Q: What is the target?

A: It is a PH domain-containing protein from Archaea. The binder, an antibody Fv, sits on a site made mostly of helices and nearby loops. All structures and outcomes here are computed predictions, untested by experiment.

Q: Here is the target: MIQVNLETENVNNAEEWVNEIANVYADMEISDVNVSGNKISFKAGLSGMDDTTSDDIKLKIDEYATMSDTQLKNISF

And here is the starting Fv: VH: QVQLVQSGAEVKKPGASVKVSCKAFGYTFTDDLIHWVRQAPGQGLEWVGWIFPKRGITNYAQKFQGRVTMTRDTSISTAYMELSRLRSDDTAVYYCARDLEKTQALDIWGQGTMVTVSS VL: DIQMTQSPSSVSASVGDRVTIACRASESVRGSLNWYQQRPGKAPQLLIYAASTLQSGVPSRFSGSGSGTDFTLTINSLQPEDFATYYCQQVFSFPATFGGGTKLEIK

How do they meet?

A: Numbering runs sequentially along each chain, not by an antibody scheme. Heavy-chain Trp50 and light-chain Phe94 cover the target's hydrophobic Val24 and Met67. Heavy-chain Lys54 and Arg55 pair with an acidic patch at target Glu16 and Glu20, while heavy-chain Gln104 hydrogen-bonds to the target backbone. This design is the first reference, meaning the best so far.

Q: What does the first candidate, heavy-chain p.Glu101Lys, do?

A: Glu101, in CDR-H3, rests against target Asn23. Predicted affinity is essentially unchanged, so the reference stays. The lysine finds no lasting partner, which suggests that the original contact contributes little in this setting.

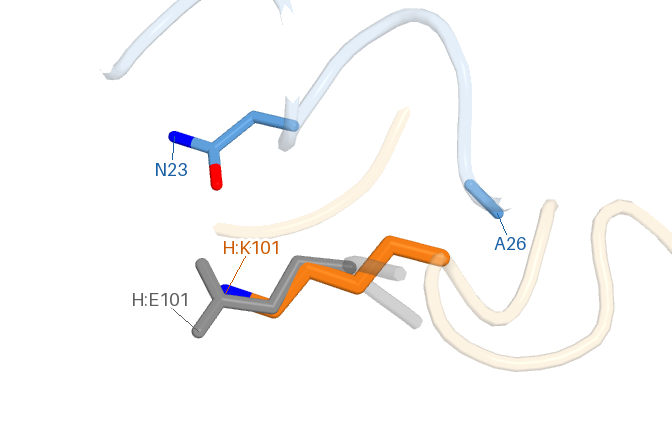
Heavy-chain p.Glu101Lys near target Asn23 and Ala26, with the old side chain gray, the new one orange and target residues blue. In every panel, a dashed line is a polar contact in that particular model; the text goes by what most predictions agree on, which may be fewer bonds.

Q: What about light-chain p.Arg30Ile + p.Ala96His?

A: Arg30, in CDR-L1, lies against target Leu46 and Met49 and forms a salt bridge with Asp56. Ala96, in CDR-L3, has no stable target contact. The pair gives a predicted gain and becomes the reference. Ile30 keeps only the contact with target Met49, a reasonable nonpolar match, and His96 makes no steady contact. These contacts don't reveal which mutation helps.

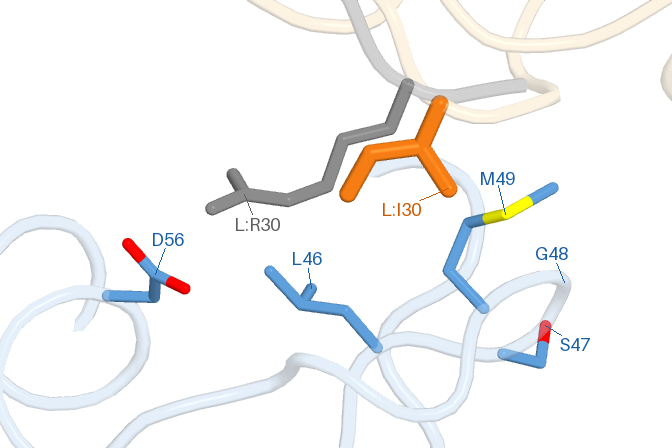
Light-chain p.Arg30Ile beside target Leu46, Met49 and Asp56.

Q: And heavy-chain p.Glu101Lys on this new background?

A: Here Glu101 only grazes target Asn23. This time there is a large predicted loss. Lys101 settles against Asn23, but heavy-chain Lys54 loses its salt bridge to target Glu20, and light-chain Val91 loses contact with target Ala26. The charge reversal may shift the wider interface, so tolerance in one background need not transfer to another.

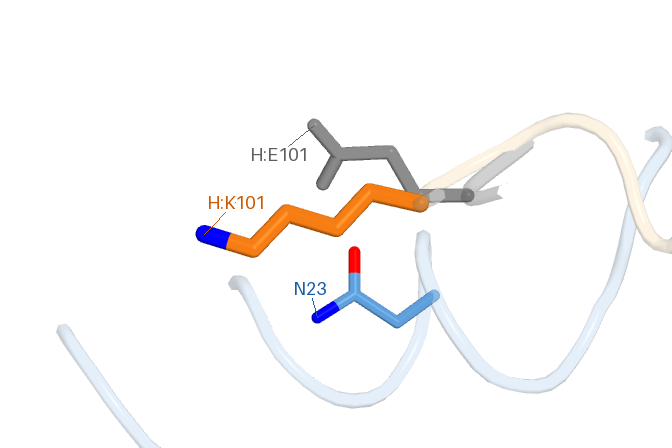
Heavy-chain p.Glu101Lys next to target Asn23.

Q: How does light-chain p.Phe94Asn fare?

A: Phe94, in CDR-L3, touches target Val24, Tyr25, Glu63 and Met67. Predicted affinity decreases sharply, and the Fv can no longer be placed reliably. A small polar amide probably cannot replace an aromatic ring on this largely hydrophobic surface.

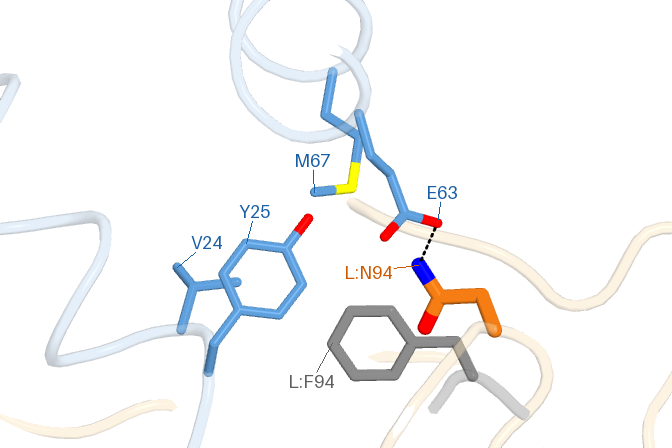
Light-chain p.Phe94Asn among target Val24, Tyr25, Glu63 and Met67.

Q: What happens with heavy-chain p.Phe52Lys + light-chain p.Phe94Trp?

A: Phe52, in CDR-H2, leans on target Glu20, and Phe94 occupies the patch just described. The result is a large predicted loss. The Fv docks differently, with Lys52 hydrogen-bonding to target Ser54 and pairing with Asp55, and Trp94 against target Ser76. The added charge, the bulkier ring or both may disfavor the original fit.

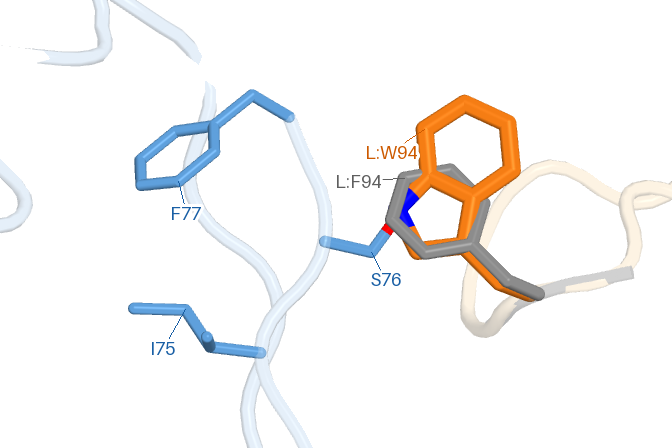
Light-chain p.Phe94Trp, shown by overlaying the two binders, with target Ile75, Ser76 and Phe77.

Q: And heavy-chain p.Phe52Ile alone?

A: This again removes the ring beside target Glu20. Predicted affinity increases, and the candidate becomes the reference. Ile52 contacts target Tyr64. Heavy-chain Arg55 adds a salt bridge to target Glu16, heavy-chain Gln104 meets target Val24, and light-chain Phe92 meets target Asp27. In exchange, target Glu20 loses its bridge to heavy-chain Lys54 and its packing with Arg55, and light-chain Ser32 loses a hydrogen bond to target Asp27. A smaller, branched hydrophobic residue may let the surrounding loops seat better.

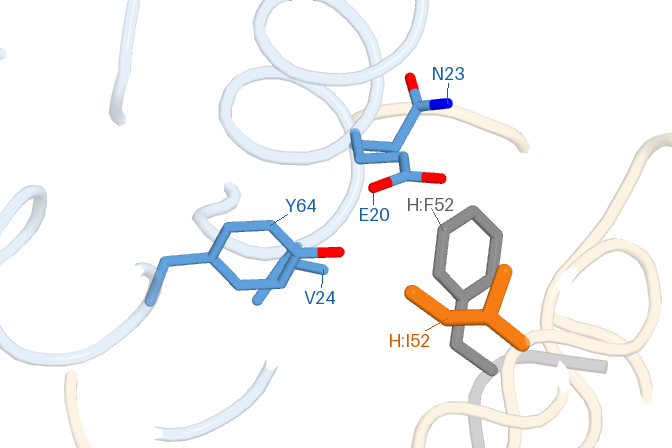
Heavy-chain p.Phe52Ile with target Glu20, Asn23, Val24 and Tyr64.

Q: What does heavy-chain p.Lys102Arg + p.Gln104Arg do?

A: Both lie in CDR-H3. Lys102 touches target Ala22. Gln104 hydrogen-bonds to the backbone of target Asn23 and Val24 and nestles against Val24 and Ala26. Predicted affinity decreases greatly, with no dependable binding arrangement. Arginine may be too long for the glutamine's hydrogen-bond geometry, though this pair cannot separate the two effects.

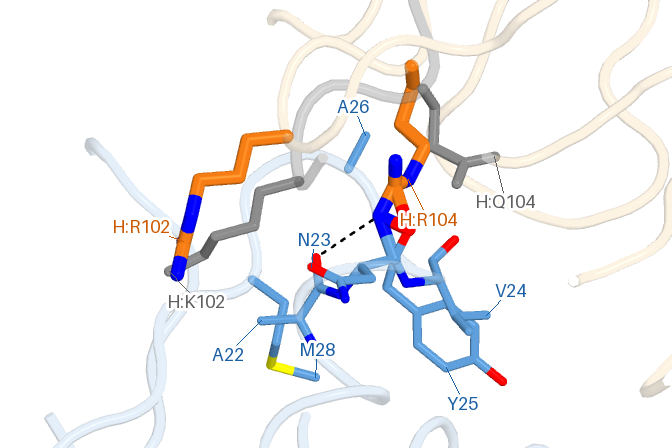
Heavy-chain p.Lys102Arg + p.Gln104Arg near target Ala22, Asn23, Val24 and Ala26.

Q: How about heavy-chain p.Glu101Asn + light-chain p.Val91Leu?

A: In the current reference, Glu101 both touches and hydrogen-bonds to target Asn23, while Val91, in CDR-L3, brushes target Ala26. A large predicted loss follows, and the docking becomes uncertain. An altered hydrogen bond or crowding by leucine could be responsible.

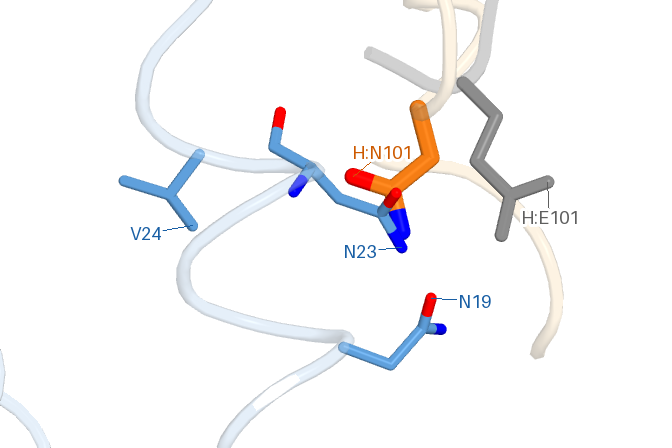
Heavy-chain p.Glu101Asn, overlaid on the reference, with target Asn19, Asn23 and Val24.

Q: And heavy-chain p.Lys54His + p.Glu101Val?

A: Lys54, in CDR-H2, forms a salt bridge with target Glu16, and Glu101 has its hydrogen bond to target Asn23. Predicted affinity decreases steeply, leaving no trustworthy contacts to read. Histidine is mostly neutral and valine's side chain cannot hydrogen-bond, so two polar links are probably lost together.

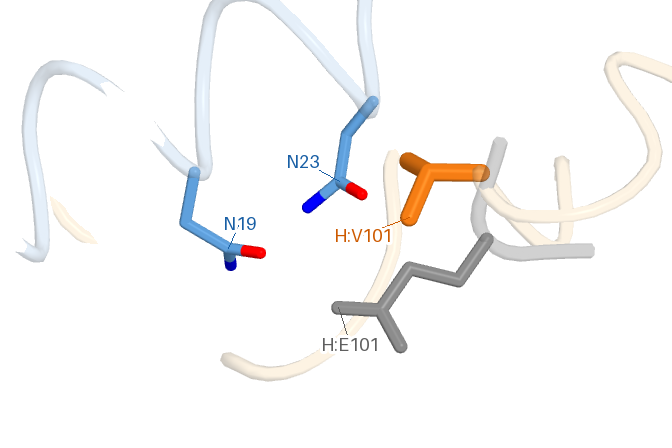
Heavy-chain p.Glu101Val, overlaid on the reference, with target Asn19 and Asn23.

Q: What comes of heavy-chain p.Ile57Arg?

A: Ile57, in CDR-H2, sits against target Met67 and Ser68. The mutation brings a large predicted loss, and no clear binding mode emerges. A long, charged side chain is likely a poor substitute for compact nonpolar packing on methionine.

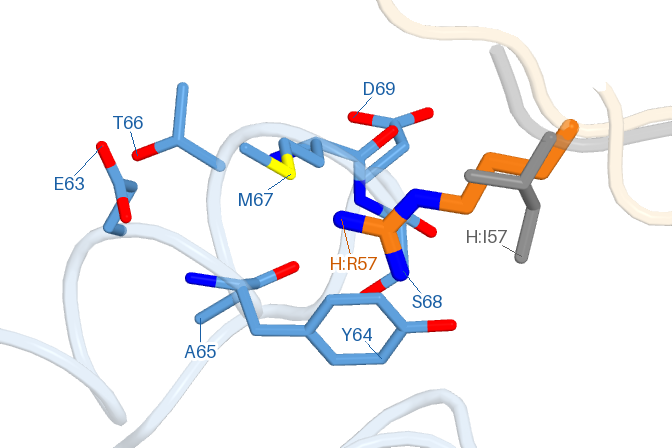
Heavy-chain p.Ile57Arg, overlaid on the reference, near target Tyr64, Met67 and Ser68.

Q: What about heavy-chain p.Lys102Tyr?

A: Lys102 contacts target Ala22. Predicted affinity decreases markedly, and the Fv's placement is unresolved. That modest contact hardly explains the result. Perhaps a rigid ring disturbs CDR-H3, or the positive charge matters near this acidic target.

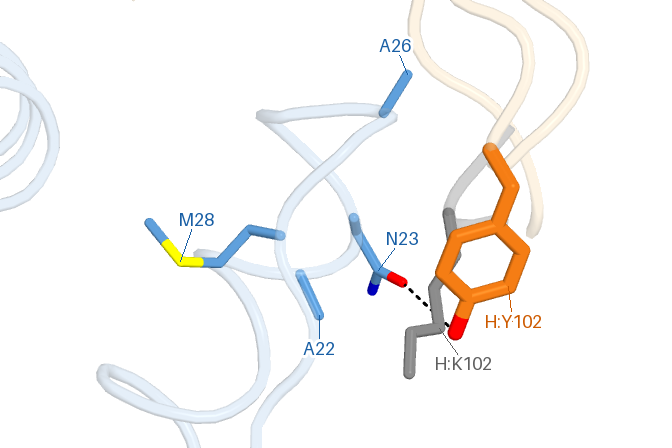
Heavy-chain p.Lys102Tyr beside target Ala22, Asn23, Ala26 and Met28.

Q: How does heavy-chain p.Ile57Arg + p.Gln104Arg turn out?

A: Ile57 touches target Met67 and Ser68, and Gln104 holds the backbone of target Asn23 and Val24. The predicted loss is large, with no reliable complex. Since p.Ile57Arg is damaging alone, this candidate says little about arginine at heavy-chain position 104.

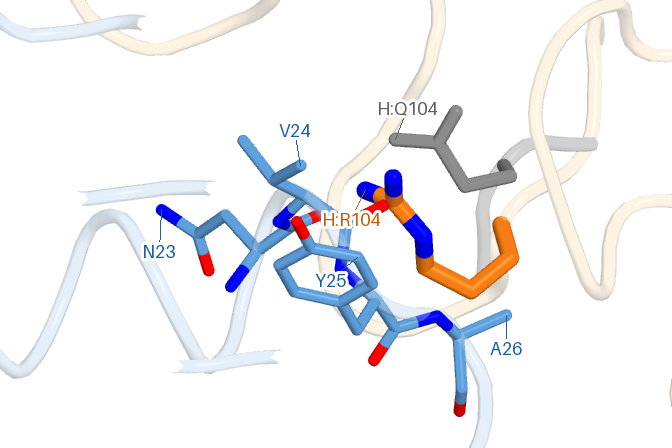
Heavy-chain p.Gln104Arg, overlaid on the reference, with target Asn23, Val24, Tyr25 and Ala26.

Q: What does the reversion, light-chain p.Ile30Arg, do?

A: Ile30 lies against target Gly48 and Met49. Predicted affinity holds about level, and the reference keeps isoleucine. Arginine only skims the target loop, including Leu46, Met49 and Asp50, as well as Asp56, and light-chain Phe92 loses contact with target Asp27. This hints that light-chain His96 contributed to the earlier predicted gain, perhaps indirectly, although the background has since changed.

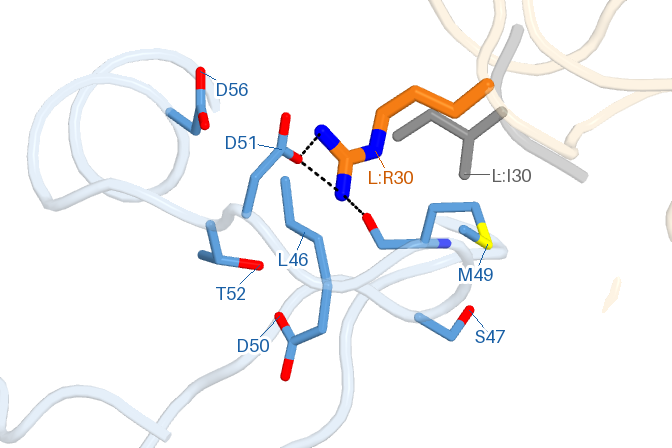
Light-chain p.Ile30Arg near target Leu46, Met49, Asp50 and Asp56.

Q: And heavy-chain p.Asn59Asp?

A: Asn59, in CDR-H2, rests on target Met67. There is a large predicted loss, and the docking is ill-defined. The two side chains are almost the same shape, so charge is the likely cause: a carboxylate is costly to bury beside methionine, especially on an acidic target.

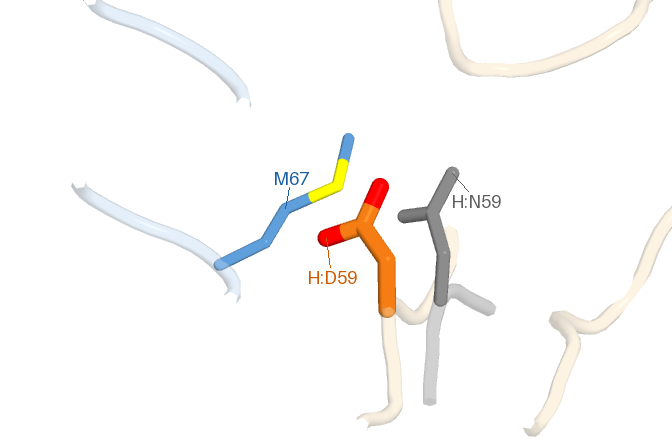
Heavy-chain p.Asn59Asp against target Met67.

Q: What happens with heavy-chain p.Gln104Tyr?

A: Gln104 fits against target Val24 and Ala26 while bonding to the backbone of Asn23 and Val24. Predicted affinity decreases strongly, with no convincing placement. A bulky phenol probably cannot reproduce the slender amide's hydrogen bonds in that space.

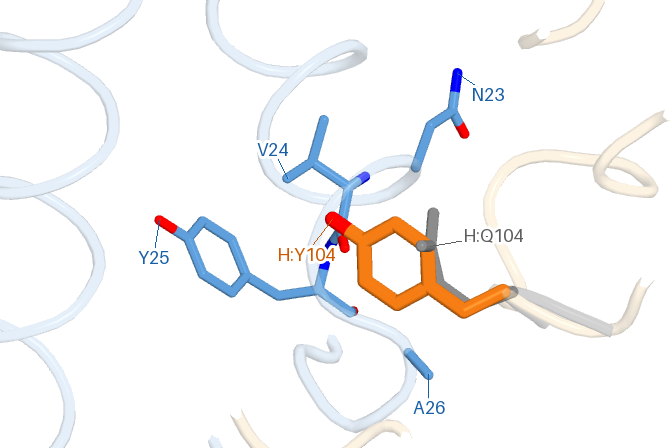
Heavy-chain p.Gln104Tyr, overlaid on the reference, with target Asn23, Val24, Tyr25 and Ala26.

Q: How about heavy-chain p.Arg55Tyr?

A: Arg55, in CDR-H2, forms salt bridges with target Glu16 and Glu20. This candidate shows a large predicted loss and no well-defined complex. Neutral tyrosine cannot form those bridges, which suggests that the acidic patch needs a positive partner here.

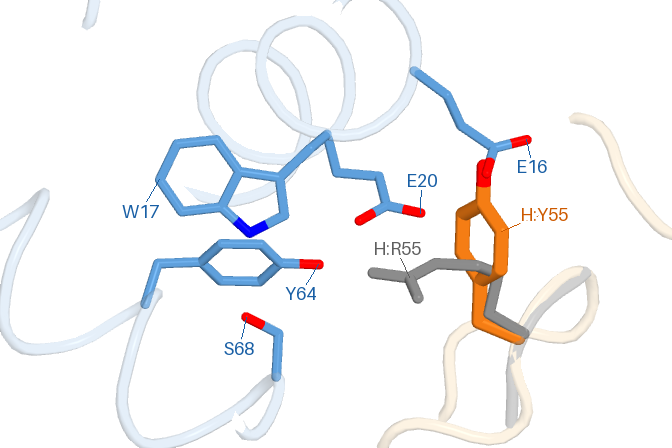
Heavy-chain p.Arg55Tyr, overlaid on the reference, near target Glu16, Trp17, Glu20 and Tyr64.

Q: And light-chain p.Ser32His?

A: Ser32, in CDR-L1, lightly contacts target Ala26 and Asp27. Predicted affinity decreases, though less severely. Histidine presses more closely on both, and heavy-chain Arg55 regains packing with target Glu20, but the backbone hydrogen bond between light-chain Phe92 and target Lys60 disappears. The larger residue may nudge CDR-L3 aside, costing more than the added packing returns.

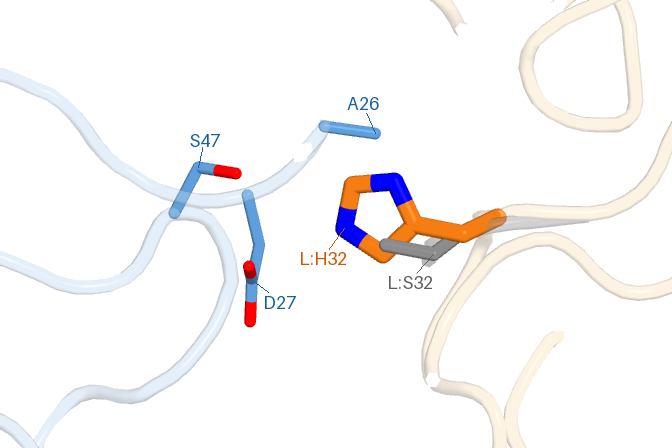
Light-chain p.Ser32His beside target Ala26, Asp27 and Ser47.

Q: Which design is best overall?

A: The one carrying light-chain p.Arg30Ile + p.Ala96His and heavy-chain p.Phe52Ile. It shows a large predicted gain over the start, with moderate confidence in the modelled interface. Its sequence is: VH: QVQLVQSGAEVKKPGASVKVSCKAFGYTFTDDLIHWVRQAPGQGLEWVGWIIPKRGITNYAQKFQGRVTMTRDTSISTAYMELSRLRSDDTAVYYCARDLEKTQALDIWGQGTMVTVSS VL: DIQMTQSPSSVSASVGDRVTIACRASESVIGSLNWYQQRPGKAPQLLIYAASTLQSGVPSRFSGSGSGTDFTLTINSLQPEDFATYYCQQVFSFPHTFGGGTKLEIK

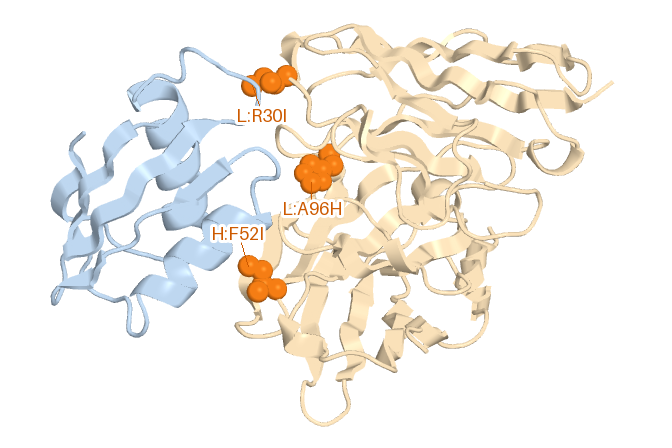
The final complex, with the target pale blue, the binder pale orange and side chains that differ from the start as orange spheres.

Q: So what does this target want from a binder?

A: The predictions favor uncharged, mostly hydrophobic cover over target Val24, Tyr25, Tyr64 and Met67. That means light-chain Phe94, compact isoleucines at heavy-chain 52 and 57, and neutral heavy-chain Asn59. Heavy-chain Trp50 also sits there, though no candidate varies it.

Around that core, they favor positive charge facing target Glu16 and Glu20, most clearly heavy-chain Arg55 and possibly Lys54. In the heavy-chain CDR-H3, they favor Gln104's amide on the target backbone, Lys102 by target Ala22 and, more tentatively, Glu101 by target Asn23. Light-chain position 30 accepts isoleucine or arginine, and light-chain His96 is worth keeping despite its unclear role.

They disfavor charged residues beside target Met67, a small polar residue at light-chain 94, and bulky rings at heavy-chain 55, 102 and 104 or light-chain 32.